The target is an archaeal Fe-S cluster protein with this sequence: MSYFFYENIMDHYKNPRNKGKLDFYDSEYGDSNPTCGDSVKIYLKVNGNKIEKISFEGSGCALSIASSSILTEMVKGTNLDDALNLSEKDIMNELGIKELGPNRIKCVALPVKVLKMAILSYKAKQL

The starting binder is a nanobody, numbered sequentially along its chain: EVQLVESGGGQVETGGSLRLSCQASGSTSSIVLMAWFRQRPGKEREFVATIDLSDGDTTYGSSVKGRFTISRDNAKSTVYLQMNSLKPEDTAVYYCYAHYRSDSSWGQGTQVTVSS

Structure prediction before any mutation:
């Protein structure tokens, strides 16, 4: 059981999906967790209230990179409002993680926060 | 559906403080996140602060971090924005925002004016 979630984390860490900077994007947001040294920046290209393209840049622990990789895969093509409903629990479920300690859970929560902030920044521009 | 009403805006001198309130009504149990945005004169509307209603986690825009605090009351129907050490650059219409499931609501806005 724990073997499979380790493999899933290592796959996303070693082969991160959607890593890089978009050539064209409608919104971006970056943040860092100084406690563990993680940083994440997310770029969004939006079309018709859906995430048409998404990418991330980041550095940090394997869990932070893997979480960013799986998160961006989960929300690609989804509605912005549905993406705002996501939490770190959803990322943990996709990676097969049942529980994390308080410091490790921050590694998963950071990319989720950054995504939500990128979406809110986009929504603000549309007014 | 959710309705939002802001209050607490007004005029204050540089270095002063104001507390904004946002009262939510309607389907308030469905609210996932609440936030404050602002629109400064001649600028796009920008993010100020958010609070996640499930765990109380807060996030702040870089220009207000350390000066502004978002909080909620025990009834979970009202959020506040405590604004300290106000600057003329903080002059804006402040809007309350709520996200609930697949929809969102905006308040009508409250004016904050910080004089030199």
């Amino acid at each position: 059981m724990s073997y499979f979630f380790y493999e899933n984390i290592m796959d996303h860490y070693k082969n991160p999906r959607n890593k890089g900077k978009l050539d064209f994007y409608d919104s971006e947001y970056g943040d860092s967790n100084p406690t563990c040294g993680d940083s994440v920046k997310i770029y969004l290209k939006v079309n018709g209230n859906k995430i048409e393209k998404i990418s991330f840049e980041g550095s940090g622990c394997a869990l932070s990179i893997a979480s960013s990789s799986i998160l961006t895969e989960m929300v690609k093509g989804t509605n912005l409002d549905d993406a705002l409903n996501l939490s770190e629990k959803d990322i943990m479920n996709e990676l097969g993680i049942k529980e994390l300690g308080p410091n490790r859970i921050k590694c998963v929560a950071l990319p989720v926060k950054v995504l939500k902030m990128a979406i809110l920044s986009y929504k603000a521009k549309q007014l | 559906e959710v309705q939002l009403v802001e209050s607490g805006g007004g005029q204050v001198e540089t270095g002063g403080s104001l507390r904004l309130s946002c009262q939510a009504s309607g389907s308030t149990s469905s609210i996932v996140l609440m936030a404050w945005f602002r629109q400064r004169p001649g600028k796009e509307r920008e993010f100020v602060a958010t609070i996640d209603l499930s765990d109380g986690d807060t996030t702040y825009g870089s220009s207000v971090k350390g000066r502004f605090t978002i909080s909620r009351d025990n009834a979970k129907s009202t959020v506040y924005l405590q604004m300290n050490s106000l600057k003329p650059e903080d002059t804006a219409v402040y809007y309350c925002y709520a996200h609930y499931r697949s929809d969102s609501s905006w308040g009508q806005g409250t004016q904050v004016t910080v004089s030199s």

All structures and binding outcomes described here are computed predictions, not measurements.

Would you expect L33F to help this binder engage the target? Yes, it is predicted to help. In CDR1 of the binder, Leu33 only grazes the target's Leu120, whereas Phe33 rests against Leu84, Lys116 and Leu120. The larger ring probably fills space between the leucines and the hydrocarbon stem of the lysine. Elsewhere, the binder's Thr50 loses its packing against target Met117, and its Asp55 no longer sits near the like-charged target Glu88. This candidate becomes the parent, the design on which further mutations are made.

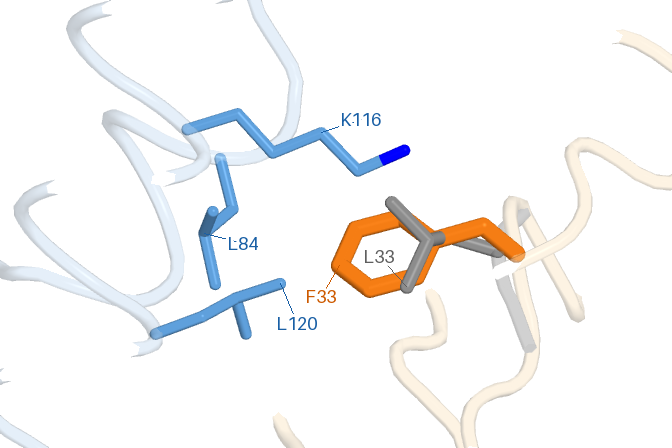
L33F beside target Leu84, Lys116 and Leu120, with the old side chain in gray, the new one in orange and target residues in blue. These views use one predicted model apiece and draw its polar contacts as dashes; the text follows the consensus of the predictions, so the two can differ.

True or false: V32T/T59I/D103T strengthens binding to the target. True, predicted binding improves. In the binder's CDR2, Thr59 lies against target Lys113, and the greasier Ile59 reaches Met117 as well. In CDR3, Asp103 sits close to the target's Asp81, so a neutral threonine should remove a repulsion. In CDR1, Val32 brushes target Asn85, while Thr32 has no steady contact. Better packing and charge relief are both plausible causes, but the mutations arrive together and none can take the credit alone. All three pass into the new parent.

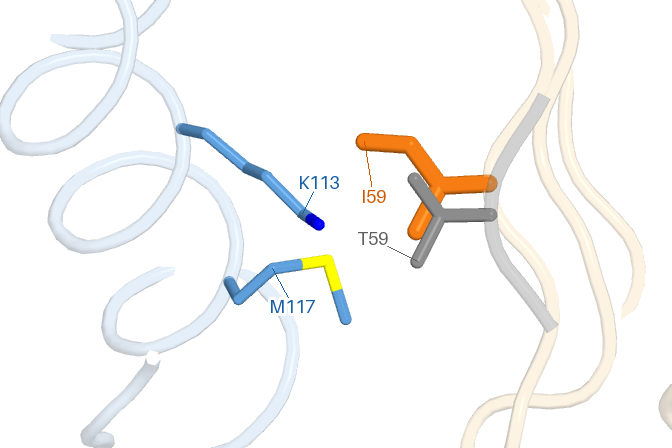
T59I with target Lys113 and Met117.

What verdict would you give T32S/F33A for binding the target? Strongly unfavourable; predicted binding falls far below the parent's, and the candidate cannot be placed reliably on the target. The binder's Thr32 has no steady contact to lose, but alanine at 33 is too short to replace a ring that meets target Leu84, Lys116 and Leu120. That missing bulk is the likelier cause, though it is not tested separately. The parent stays.

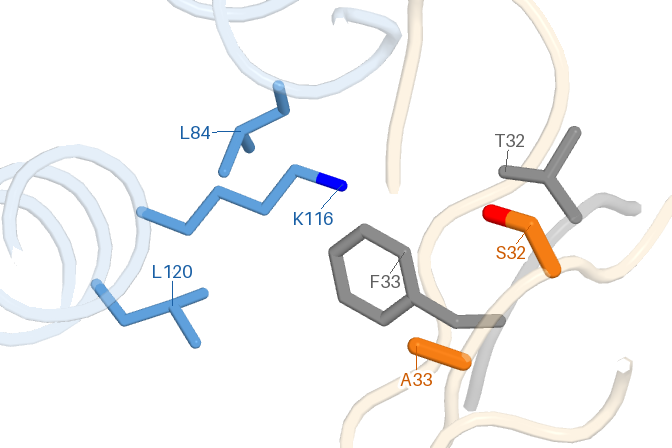
F33A and T32S with target Leu84, Lys116 and Leu120.

Say we engineered Y97Q/S104T into the binder. Gain, loss, or no real change in binding? A large predicted loss, with no dependable model of the complex. In the parent's CDR3, Tyr97 lies against target Leu120 and Lys123, while Ser104 only skims Asp81 and Lys123. Glutamine replaces a broad, rigid ring with a flexible polar chain, which may suit that hydrocarbon surface poorly. Neither mutation is kept.

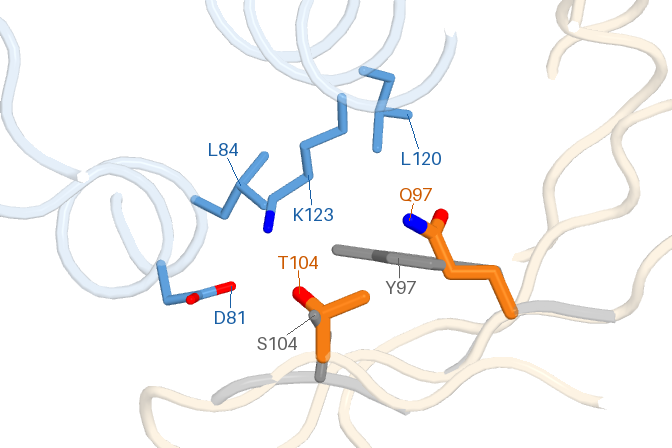
Y97Q and S104T laid onto the parent's pose, with target Asp81, Leu84, Leu120 and Lys123.

Would you expect T50S/Y97I to help this binder engage the target? No, it is predicted to hinder engagement severely, and the binder's placement is uncertain. Thr50, in the binder's CDR2, has only a glancing contact with target Lys116. Isoleucine at 97 is hydrophobic, but short and branched, so it may fail to cover target Leu120 and Lys123 as tyrosine does. A contribution from T50S cannot be excluded, and the parent is retained.

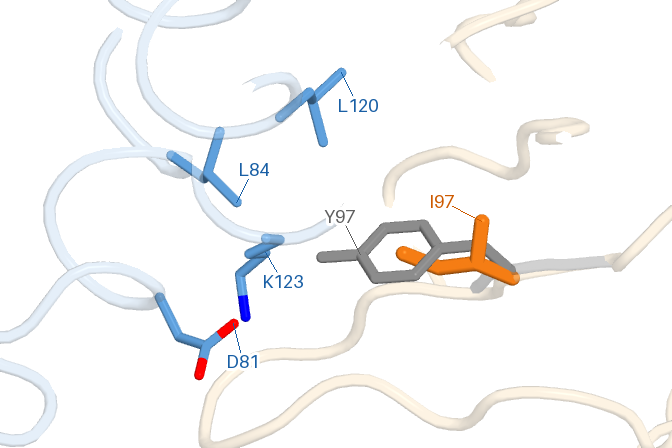
Y97I laid onto the parent's pose, with target Asp81, Leu84, Leu120 and Lys123.

True or false: F33E strengthens binding to the target. False; modelled binding gets much weaker. The binder's Glu33 keeps contact with target Lys116 and forms a salt bridge with it, but gives up the ring's packing against Leu84 and Leu120. An ion pair apparently cannot repay the cost of losing those contacts and placing a charge beside leucines. Phe33 stays.

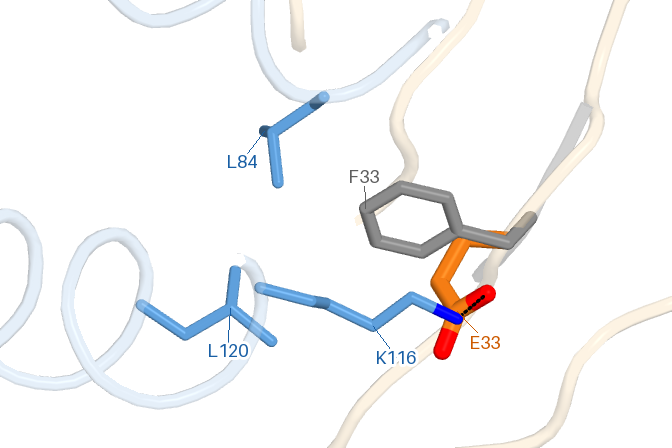
F33E with target Leu84, Lys116 and Leu120.

What verdict would you give S54K/R101G for binding the target? Favourable; predicted binding goes up. Position 54, in the binder's CDR2, makes no steady contact as either serine or lysine. Position 101, in CDR3, hydrogen-bonds to target Asn85 through its backbone, so glycine keeps the bond. Meanwhile the binder's His99 gains a further hydrogen bond to target Asp81, and its framework Trp106 now meets Lys123. Glycine may let the loop settle more closely, but the two mutations are not separated. Both are carried into the new parent.

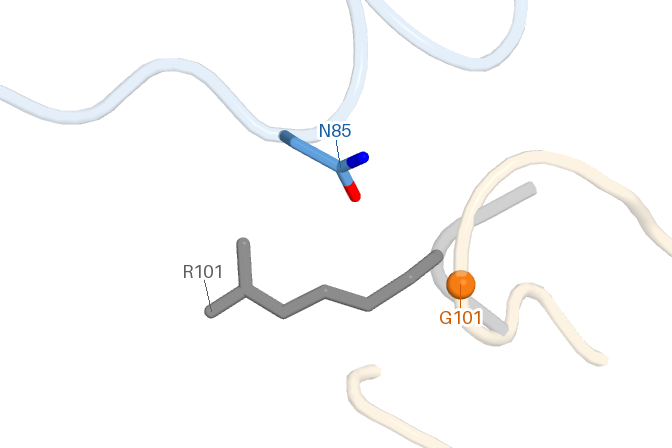
R101G with target Asn85.

Say we engineered F33Y/Y97W/T103A into the binder. Gain, loss, or no real change in binding? A heavy loss is predicted. The binder's Tyr33 touches and hydrogen-bonds to target Lys116 but leaves Leu84 and Leu120. Trp97 adds target Leu84 to its contacts with Leu120 and Lys123, and Ala103 grazes Asp81 much as threonine does. The binder's His99, although unchanged, loses hydrogen bonds to target Asp81 and Asn85. The enlarged rings may disturb the fit around it, and the candidate is set aside.

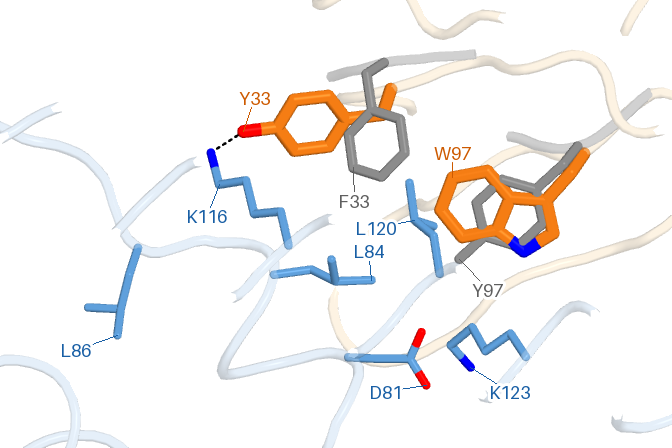
Y97W and F33Y with target Asp81, Leu84, Leu86, Lys116, Leu120 and Lys123.

Would you expect S102A/T103P to help this binder engage the target? No, it should hinder engagement greatly, according to the prediction. Alanine lacks the hydroxyl with which the binder's Ser102 can bond to target Asp82, and merely brushes Asp81. Pro103 makes no steady contact. The backbone bond from binder Gly101 to target Asn85 also disappears, as does the contact between binder Trp106 and target Lys123, which suggests that the rigid proline or the lost bond shifts CDR3. The parent is unchanged.

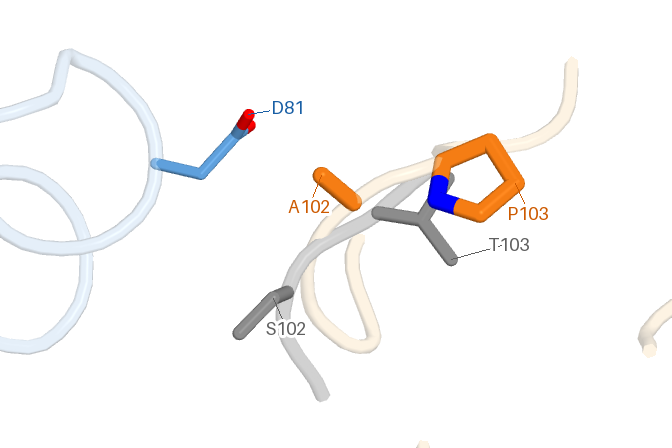
S102A and T103P near target Asp81, with the parent laid onto the new pose.

True or false: Y97F strengthens binding to the target. False; computed binding is much weaker. The binder's Phe97 still lies against target Leu120 and Lys123, and its Ser104 even gains a hydrogen bond to Asp81. However, binder Phe33 loses target Lys116, and framework Phe47 loses Leu120. The tyrosine hydroxyl may help position the surrounding rings, but the contacts do not fully explain so large a drop. Tyr97 is kept.

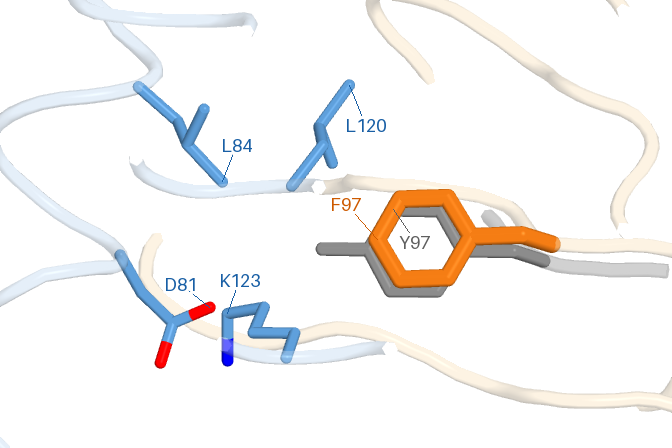
Y97F with target Asp81, Leu84, Leu120 and Lys123.

What verdict would you give F33P/Y97F for binding the target? Very unfavourable; predicted binding drops sharply, and no trustworthy arrangement of the complex emerges. Y97F is already costly alone. Proline additionally removes the binder's aromatic contact with target Leu84, Lys116 and Leu120, and may constrain the CDR1 backbone. Neither mutation goes forward.

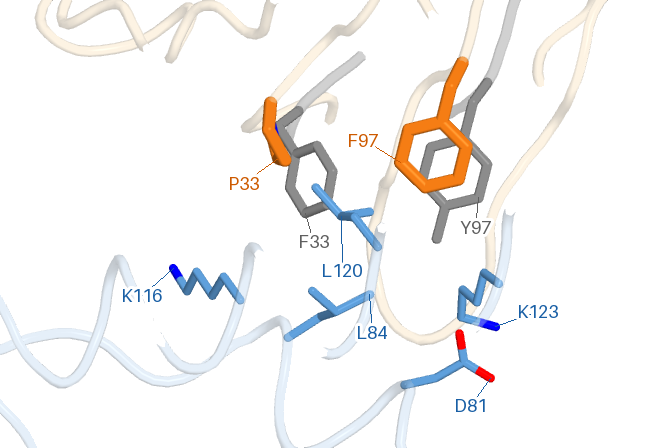
Y97F and F33P with target Asp81, Leu84, Lys116, Leu120 and Lys123.

Say we engineered H99L into the binder. Gain, loss, or no real change in binding? A large loss in predicted binding. In the binder's CDR3, His99 hydrogen-bonds to target Asp81, including its backbone, and to Asn85, while nestling against Asp81 and Leu84. Leucine has no polar side-chain atoms and retains only packing against Asp81. Binder Thr32 picks up a bond to Asn85, but Phe33 loses target Leu84 and Lys116, and Tyr97 loses Leu120. The histidine seems to anchor its neighbours too, and it stays in the parent.

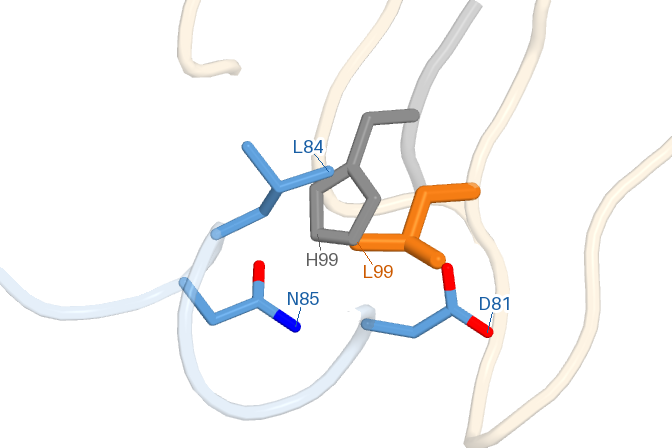
H99L with target Asp81, Leu84 and Asn85.

Would you expect Y97R to help this binder engage the target? No, engagement is predicted to suffer badly. The binder adopts a different pose, in which Arg97 hydrogen-bonds to the backbone of target Gln126 and the former packing against Leu120 and Lys123 is gone. A positive charge is probably a poor match for a site formed by a leucine and a lysine. The mutation is dropped.

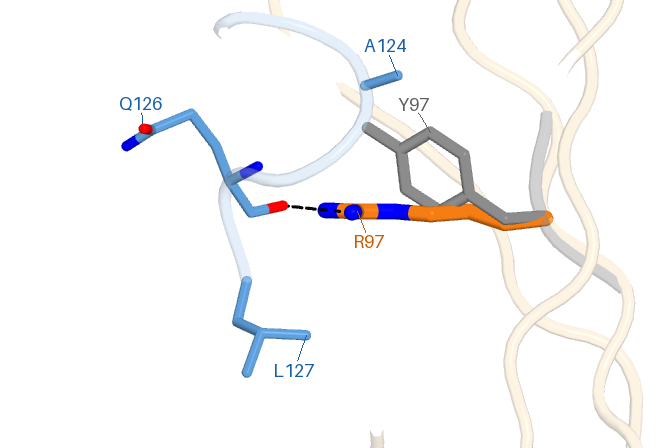
Y97R with target Ala124, Gln126 and Leu127, and the parent laid onto the new pose.

True or false: F33L strengthens binding to the target. False; predicted binding weakens greatly. Restoring the binder's original leucine leaves position 33 without a steady contact, where phenylalanine meets target Leu84, Lys116 and Leu120. Binder Phe47 also loses Leu120, and binder Asp55 again approaches the like-charged target Glu88. Hydrophobicity alone appears insufficient without the ring's reach and shape, so the parent keeps Phe33.

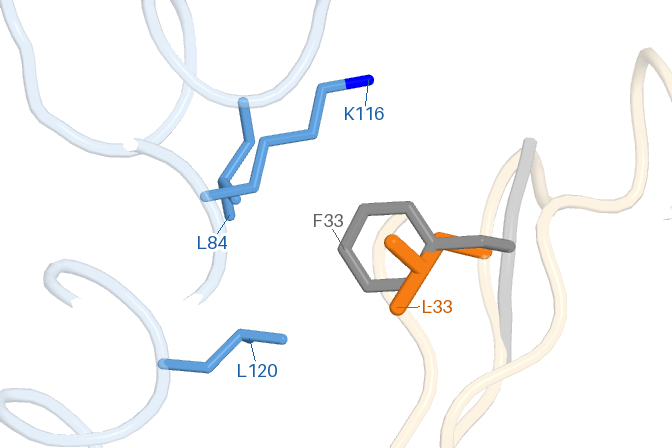
F33L with target Leu84, Lys116 and Leu120.

What verdict would you give S102I/S104A for binding the target? Markedly unfavourable; modelled binding goes far down. The binder's Ile102 cannot make serine's hydrogen bond to target Asp82 and only skims Asp81 and Asn85, while Ala104 has no steady contact. Binder His99 also loses a bond to Asp81, and Trp106 loses target Lys123. Both candidates that replace Ser102 fare poorly, which fits a need for its hydroxyl, although each carries a second mutation. The parent stands.

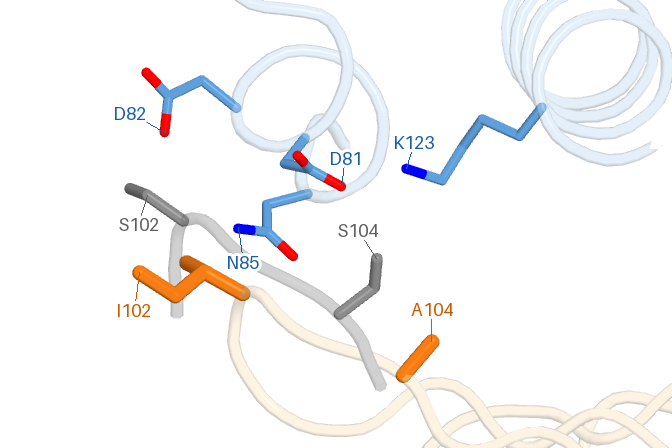
S102I and S104A with target Asp81, Asp82, Asn85 and Lys123.

Say we engineered I59R into the binder. Gain, loss, or no real change in binding? A steep predicted loss. The binder's Ile59 lies against target Lys113 and Met117. Arginine still touches Lys113, but brings a like charge beside it and abandons Met117. Binder Phe47 loses target Leu120, and a new contact between binder Glu44 and target Lys125 does not appear to compensate. Repulsion and lost packing are the likely causes, and Ile59 is retained.

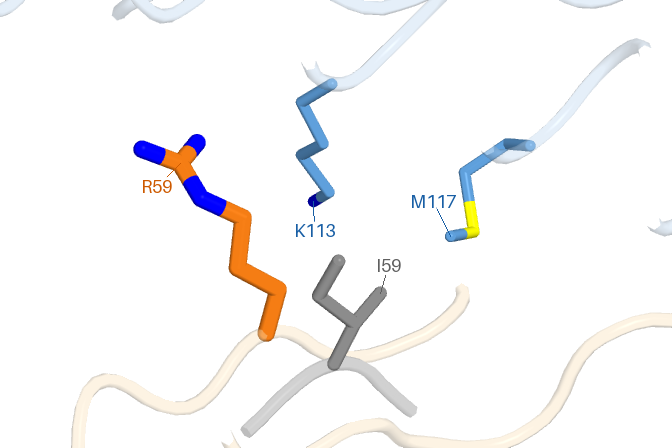
I59R with target Lys113 and Met117.

The best design overall carries V32T/L33F/S54K/T59I/R101G/D103T. It is predicted to bind far better than the starting nanobody, and its interface is modelled with confidence.

Its sequence is: EVQLVESGGGQVETGGSLRLSCQASGSTSSITFMAWFRQRPGKEREFVATIDLKDGDTIYGSSVKGRFTISRDNAKSTVYLQMNSLKPEDTAVYYCYAHYGSTSSWGQGTQVTVSS

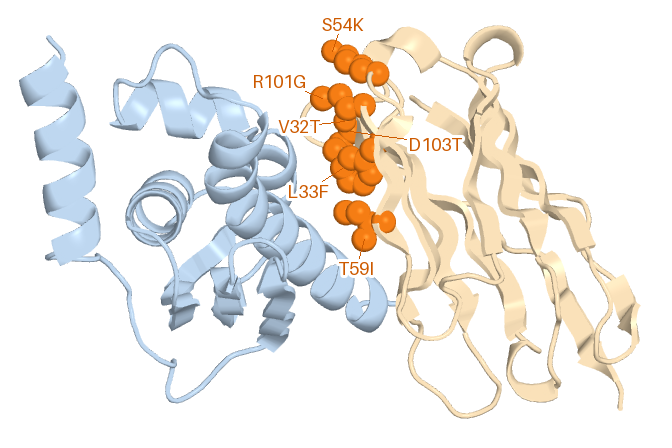
The whole final complex, with the target in pale blue, the binder in pale orange and side chains that differ from the start as orange spheres.

The predictions favour a binder that covers the target's helical surface around Leu120 with closely fitted rings. Binder Phe33 spans target Leu84, Lys116 and Leu120, and Tyr97 covers Leu120 and Lys123. Ile59 supplies uncharged packing against target Lys113 and Met117. The binder's framework residues Phe37, Arg45, Phe47 and Trp106, none of them varied here, extend the contact across target Met117, Leu120, Lys123, Ala124 and Leu127.

At the target's polar edge, the predictions favour hydrogen-bonding partners: binder His99 for Asp81 and Asn85, Ser102 for Asp82, and the backbone of position 101 for Asn85, a job glycine can do. They argue against shrinking or charging the rings at 33 and 97, and even close aromatic substitutes fare poorly in the candidates tried. They also suggest avoiding nonpolar replacements at binder positions 99 and 102, a positive charge beside target Lys113 and, more tentatively, a negative charge beside target Asp81.